Side-chain swaps in a nanobody against 6-carboxy-5,6,7,8-tetrahydropterin synthase

The target is bacterial 6-carboxy-5,6,7,8-tetrahydropterin synthase: MILVRKYSFQAARKLTKIAPDHICANLHGHTFHITIRIEGPINKKNDFVMDFYDIDKIFNKSVFNLLDHKYLNDIKGLESPTTENLAKWIWNKLVKKLPILKEVNVFENDVYGCVYKGD

The starting nanobody, numbered sequentially along its chain: QVQLQESGGGLVQPGGSLRLSCAASGSISGVLWTGWYRQPPGKQREWVATIWSKGNIYYADSVKGRFAISRDNAKNTVYLQMNDLKPEDTAVYYCNANSLDSSSWGQGTQVTVSS

Predicted starting complex, target first:
Amino acid sequence: MILVRKYSFQAARKLTKIAPDHICANLHGHTFHITIRIEGPINKKNDFVMDFYDIDKIFNKSVFNLLDHKYLNDIKGLESPTTENLAKWIWNKLVKKLPILKEVNVFENDVYGCVYKGD
Amino acid sequence: QVQLQESGGGLVQPGGSLRLSCAASGSISGVLWTGWYRQPPGKQREWVATIWSKGNIYYADSVKGRFAISRDNAKNTVYLQMNDLKPEDTAVYYCNANSLDSSSWGQGTQVTVSS
């Protein structure tokens, strides 16, 4: 059974390794849409794969509270805060506490984003 | 604050069984999950199994159907029953106890599967 939990946070960033006249080379704000996928069996005692409150506590402590309303470029490991690097950063913050984590999605809007499955 | 002591490692032939124990002491009330990890020779530590305080159990794909994690709350002890052991299961096995704020590790117990 795969659980899907969606989060969002707002943060500012600028991309530093692109052409200076590119619009993303300037400081800009985004709402980042995060989806995590967790795979495990249903527990017969409580009928959950995992309690969503426990998932939310881990996400809030490890990710949301560190990123929301922040300037991403000032955060260690996000000096170049592309969608790809943000997905990897989030994965690395979660996977030690959620070893059943299978996927982190980072979308900047409804149209395009990044999917990271670890490696 | 949480102290962990692993035991039950040893030398076993392929196809054999071992039961590892992880006894916890200290400030255990905040522990949300306990797990087993292993470090094969020359490799990075890898996840094996986890048991959550609410009783949910998870396994790595490589050990599903062969290993069973369990918990005795009266003894504050988590067990890993390892059946059908293979040479690739050779590793130092570590117990790990986690809260939201902290993670505690045992010293490890050696498991060697050799014919």

All structures and binding outcomes described here are computed, and none is measured.

1. L100->D is a predicted loss for binding. In the starting design, the first incumbent, this CDR3 leucine rests against target K57 and I58 while its backbone hydrogen-bonds to target K97. The mutant cannot be placed reliably on the target. A short, charged side chain probably substitutes poorly for leucine on a nonpolar surface, even with lysines nearby.

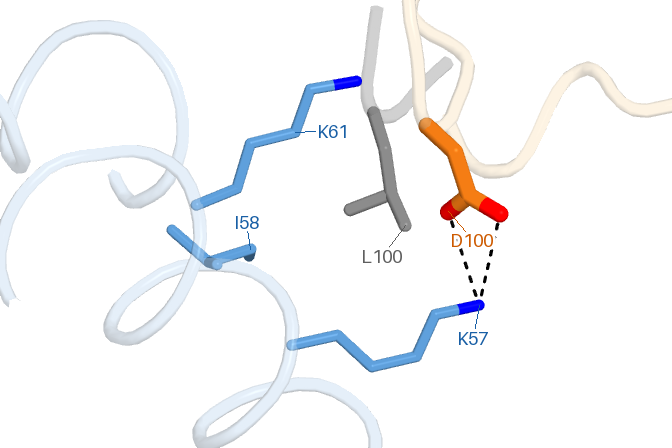
L100->D beside target K57, I58 and K61, with the old side chain gray, the new one orange and target residues blue. Each close-up shows one of several predicted models, with close polar atoms joined by dashes; some don't hold up in repeat predictions, and the text doesn't count them.

2. Against the incumbent, Y58->R is predicted to lose heavily on binding. The CDR2 tyrosine lies against target P41, V49 and I100 and hydrogen-bonds to the V49 backbone. No dependable complex emerges with arginine, whose flexible, charged side chain presumably suits this nonpolar patch much less than a flat ring does.

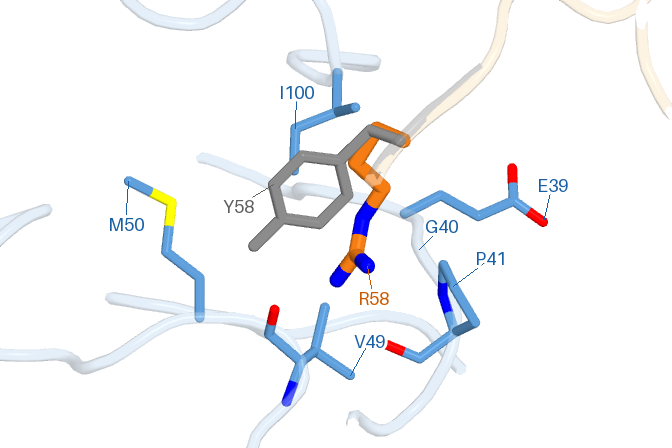
Y58->R, laid onto the earlier design's pose, near target P41, V49, M50 and I100.

3. After G55->P, the binder is expected to hold the target more loosely than the incumbent does. The backbone at this CDR2 position hydrogen-bonds to target N43 both before and after the swap, so the contacts do not explain the loss. Proline may restrict a loop conformation that glycine adopts easily.

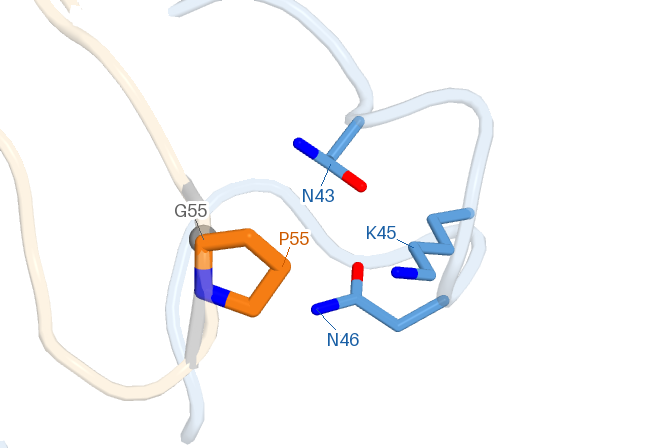
G55->P beside target N43, K45 and N46.

4. L100->I is roughly binding-neutral in the prediction, and the incumbent keeps its leucine. Isoleucine preserves the contacts with target K57 and I58 and the backbone hydrogen bond to target K97. It also reaches target K61, and binder Y58 picks up target M50, with no evident benefit. Read alongside the aspartate mutant, this suggests that nonpolar character matters more here than the position of the branch.

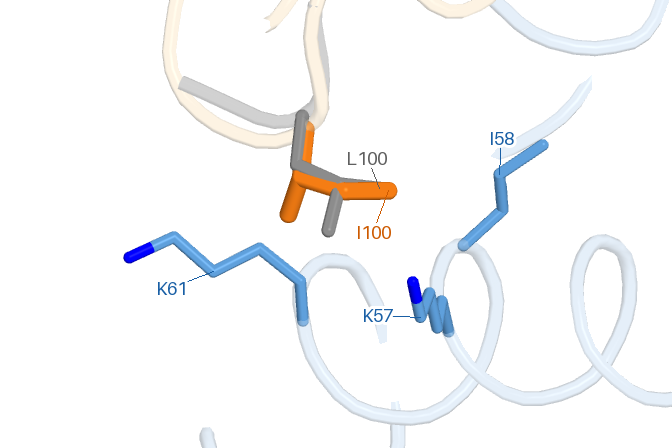
L100->I beside target K57, I58 and K61.

5. Against the incumbent, K54->R likely loses on predicted binding. The CDR2 lysine forms salt bridges with target D51 and D54, lies along D51, and hydrogen-bonds through its backbone to target N46. Arginine engages only target D54, although binder Y58 gains a contact with target M50. Since the charge is unchanged, the loss may reflect a poorer fit against the surface around target D51.

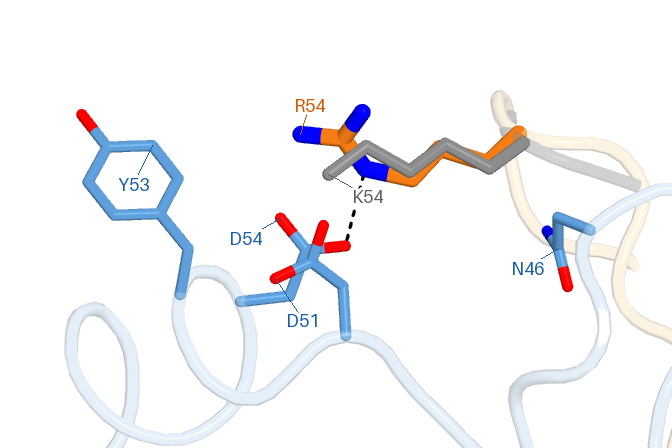
K54->R among target N46, D51, Y53 and D54.

6. After G55->Y, the modelled binder grips the target far more loosely than the incumbent does. Glycine offers a backbone hydrogen bond to target N43, whereas the mutant's placement is too uncertain to assign contacts. With proline also unfavorable, this part of CDR2 appears to depend on glycine's small size or its backbone freedom.

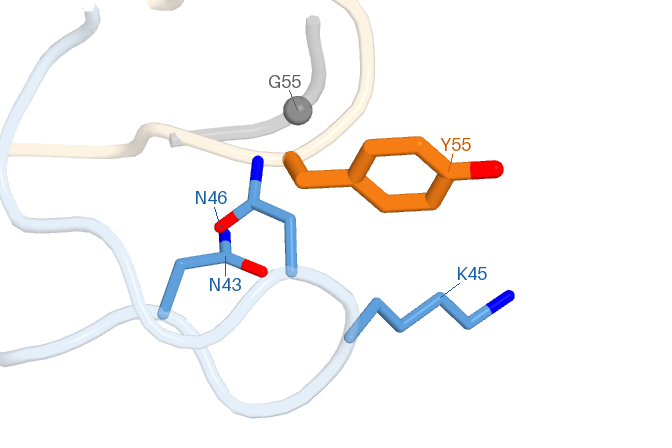
G55->Y beside target N43, K45 and N46.

7. W33->R is a large loss for computed binding. The CDR1 tryptophan presses against target I58 and K97, and the mutant has no trustworthy bound arrangement. The swap removes a broad aromatic face and would put a positive charge near a target lysine, and either change could contribute.

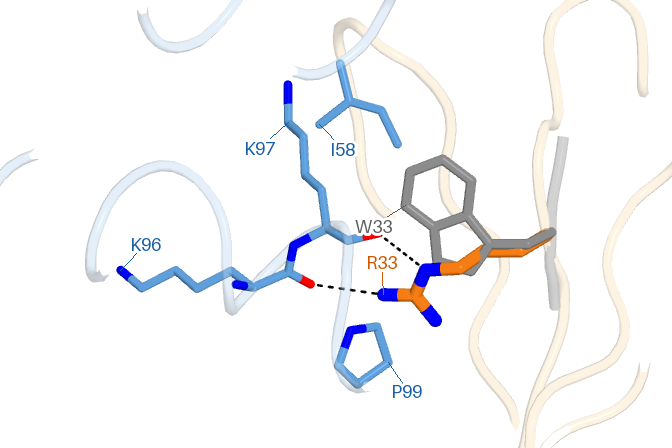
W33->R near target I58, K96, K97 and P99.

8. Against the incumbent, D101->W is expected to lose on binding. The CDR3 aspartate makes a salt bridge with target K61. Where the tryptophan would sit is unresolved, but it cannot supply a negative charge, so the missing ion pair is a plausible cause.

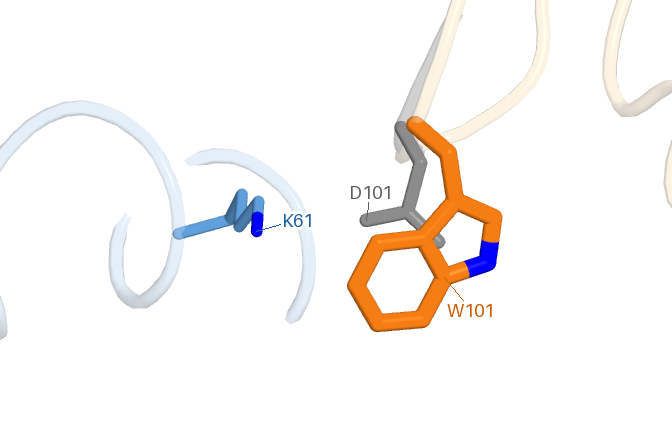
D101->W beside target K61.

9. After Y58->H, the predicted hold on the target is looser than the incumbent's. Histidine retains the hydrogen bond to the target V49 backbone and the contact with target I100, but gives up tyrosine's packing against P41 and V49. Elsewhere, binder W52 leaves target D54, and a backbone hydrogen bond to target K97 passes from binder L100 to S99. The smaller, more polar ring apparently covers too little of the patch, even with its hydrogen bond intact.

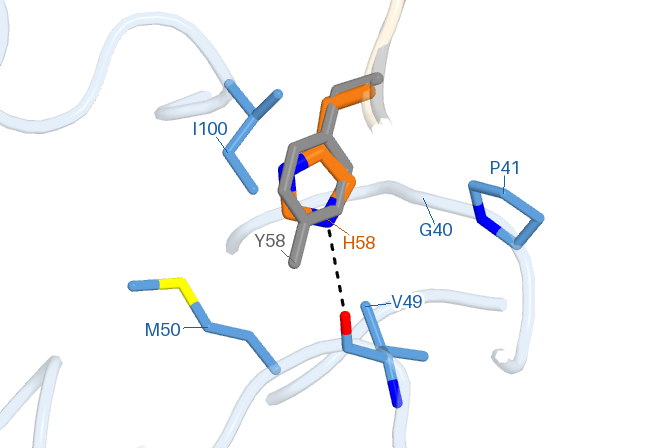
Y58->H among target G40, P41, V49, M50 and I100.

10. K54->F is a predicted gain for binding, and the mutant becomes the incumbent. The salt bridges to target D51 and D54 and the backbone hydrogen bond to target N46 give way to a ring seated on target F48, M50 and D51. Other contacts shift too: binder L32 meets target I58, and binder W33 reaches target P99 and hydrogen-bonds to the target K97 backbone. Binder W52 loses target D54, and the backbone hydrogen bonds from binder G55 to target N43 and binder L100 to target K97 disappear. Covering nonpolar surface seems to be worth more here than the ion pairs, which must compete with water.

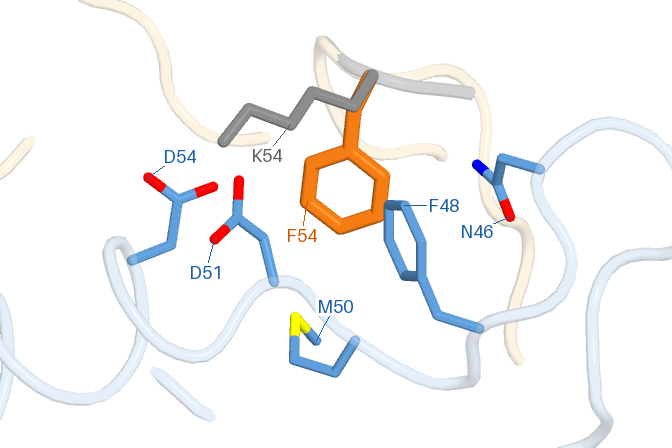
K54->F among target N46, F48, M50, D51 and D54.

11. Against the incumbent, which now carries F54, D101->Y loses by a wide margin on computed binding. The salt bridge to target K61 is again removed, and no reliable complex results. Both aromatic replacements fare poorly, which points to a need for the charge, an intolerance of bulk, or both.

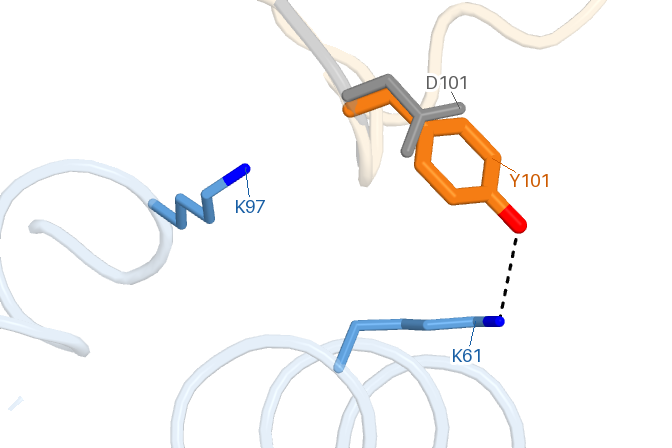
D101->Y near target K61 and K97.

12. After Y58->H, this time alongside F54, the binder is predicted to hold on far more loosely than the incumbent does. Tyrosine here touches target G40, P41, V49, M50 and I100 and still hydrogen-bonds to the V49 backbone. The mutant's binding geometry is uncertain. The penalty is greater than in mutant 9, perhaps because the tyrosine now covers a wider surface.

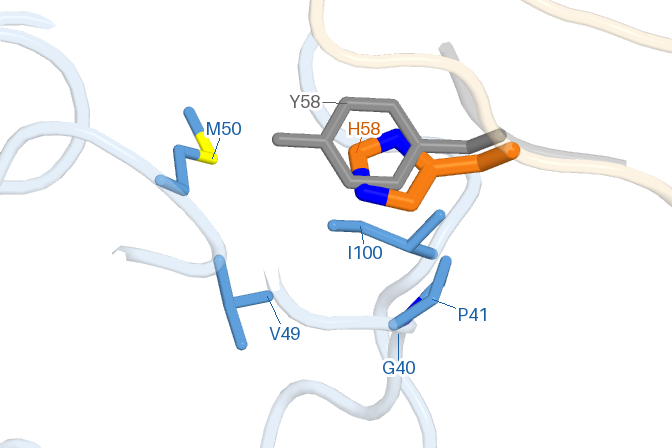
Y58->H in the F54 binder, among target G40, P41, V49, M50 and I100.

13. L32->S is a severe loss for modelled binding. This CDR1 leucine leans on target I58, and with serine the binder finds no well-defined position. A small polar group probably cannot replace that hydrophobic contact, though the leucine may also help to shape its own loop.

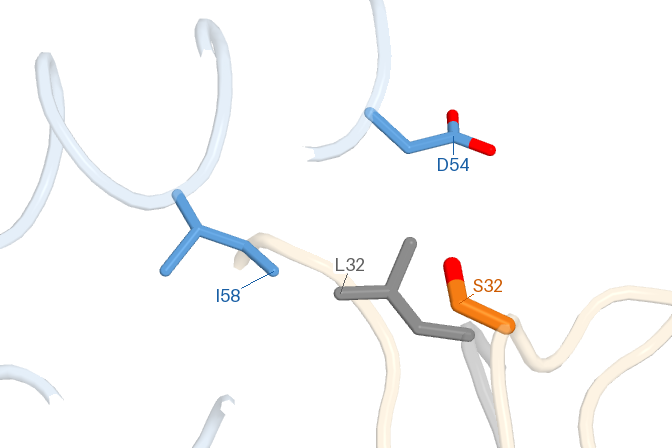
L32->S near target D54 and I58.

14. Against the incumbent, N98->Q likely wins on predicted binding, and it is carried forward with F54. The CDR3 asparagine both touches and hydrogen-bonds to target K97, whereas glutamine keeps only the packing. Target K97 also loses its hydrogen bonds to the binder backbone at S99 and S102 and regains the one at L100. The longer side chain may let the loop settle better around the lysine, but the contacts alone do not account for the gain.

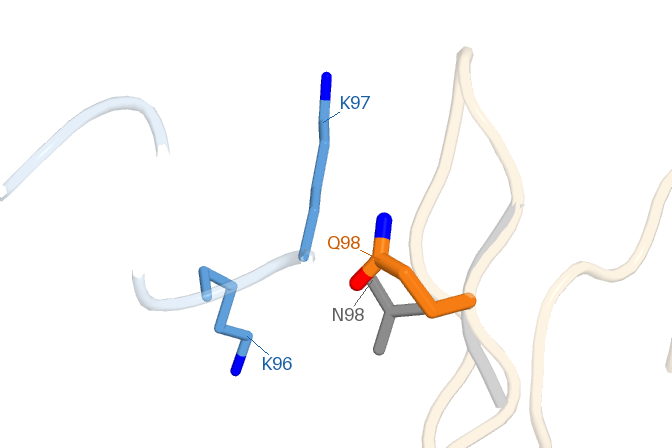
N98->Q beside target K96 and K97.

15. After W52->F, the expected hold on the target is much weaker than the incumbent's. The CDR2 tryptophan spans target M50, I58 and L98, and the mutant cannot be positioned with confidence. Aromatic character alone appears insufficient, probably because bridging these residues takes the larger indole ring.

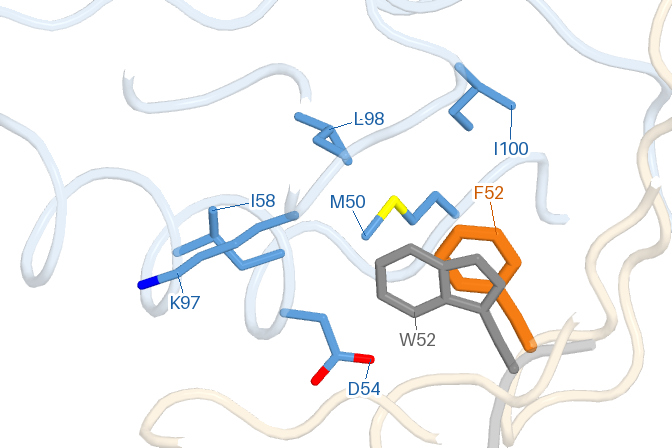
W52->F among target M50, D54, I58 and L98.

16. T50->L is a computed gain for binding, and the swap joins F54 and Q98 in the incumbent. The CDR2 threonine only grazes target P99, whereas leucine sits against it. Binder W52 also recovers its contact with target D54 and forms a hydrogen bond to it. The larger nonpolar side chain plausibly fills a gap over the proline and helps to seat the tryptophan.

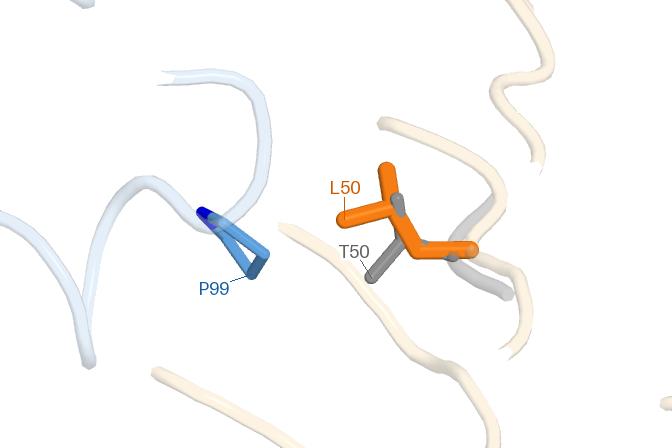
T50->L beside target P99.

The best design overall carries T50->L + K54->F + N98->Q. It is predicted to bind far better than the starting nanobody, and its interface is modelled with confidence.

Its sequence: QVQLQESGGGLVQPGGSLRLSCAASGSISGVLWTGWYRQPPGKQREWVALIWSFGNIYYADSVKGRFAISRDNAKNTVYLQMNDLKPEDTAVYYCNAQSLDSSSWGQGTQVTVSS

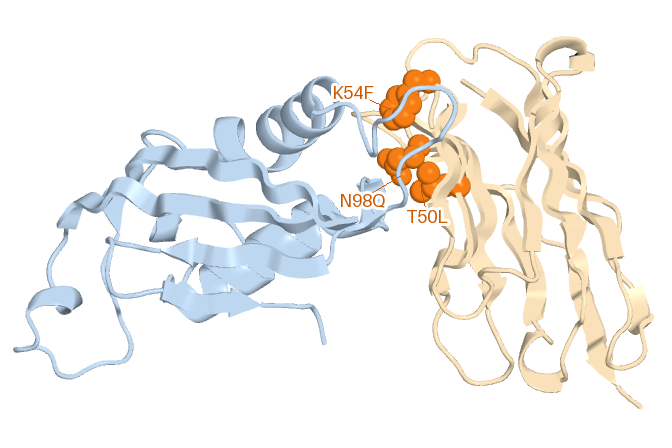
The whole final complex, with the target pale blue, the binder pale orange and the swapped side chains L50, F54 and Q98 as orange spheres.

The predictions favor a binder that covers this target's nonpolar surface with large hydrophobic side chains. In CDR2, that means phenylalanine at 54 over target F48 and M50, tryptophan at 52 across target M50, I58 and L98, and leucine at 50 on target P99. It also means tyrosine at 58, which rests on target I100 and hydrogen-bonds to the target V49 backbone. In CDR1, L32 covers target I58, and W33 covers target K97 and P99. Binder position 100 accepts either leucine or isoleucine against target K57 and I58.

Around this core, the predictions favor a binder with aspartate at 101 to pair with target K61, glutamine at 98 beside target K97, and glycine at 55. Binder W47 lies on target P99 and I100, and binder N56 hydrogen-bonds to target N43, N46 and the backbone of F48 and V49, but neither position is tested by a swap. The changes to avoid in the binder are arginine at 33, 54 or 58, aspartate at 100, smaller rings at 52 or 58, serine at 32, proline or tyrosine at 55, and large aromatics at 101.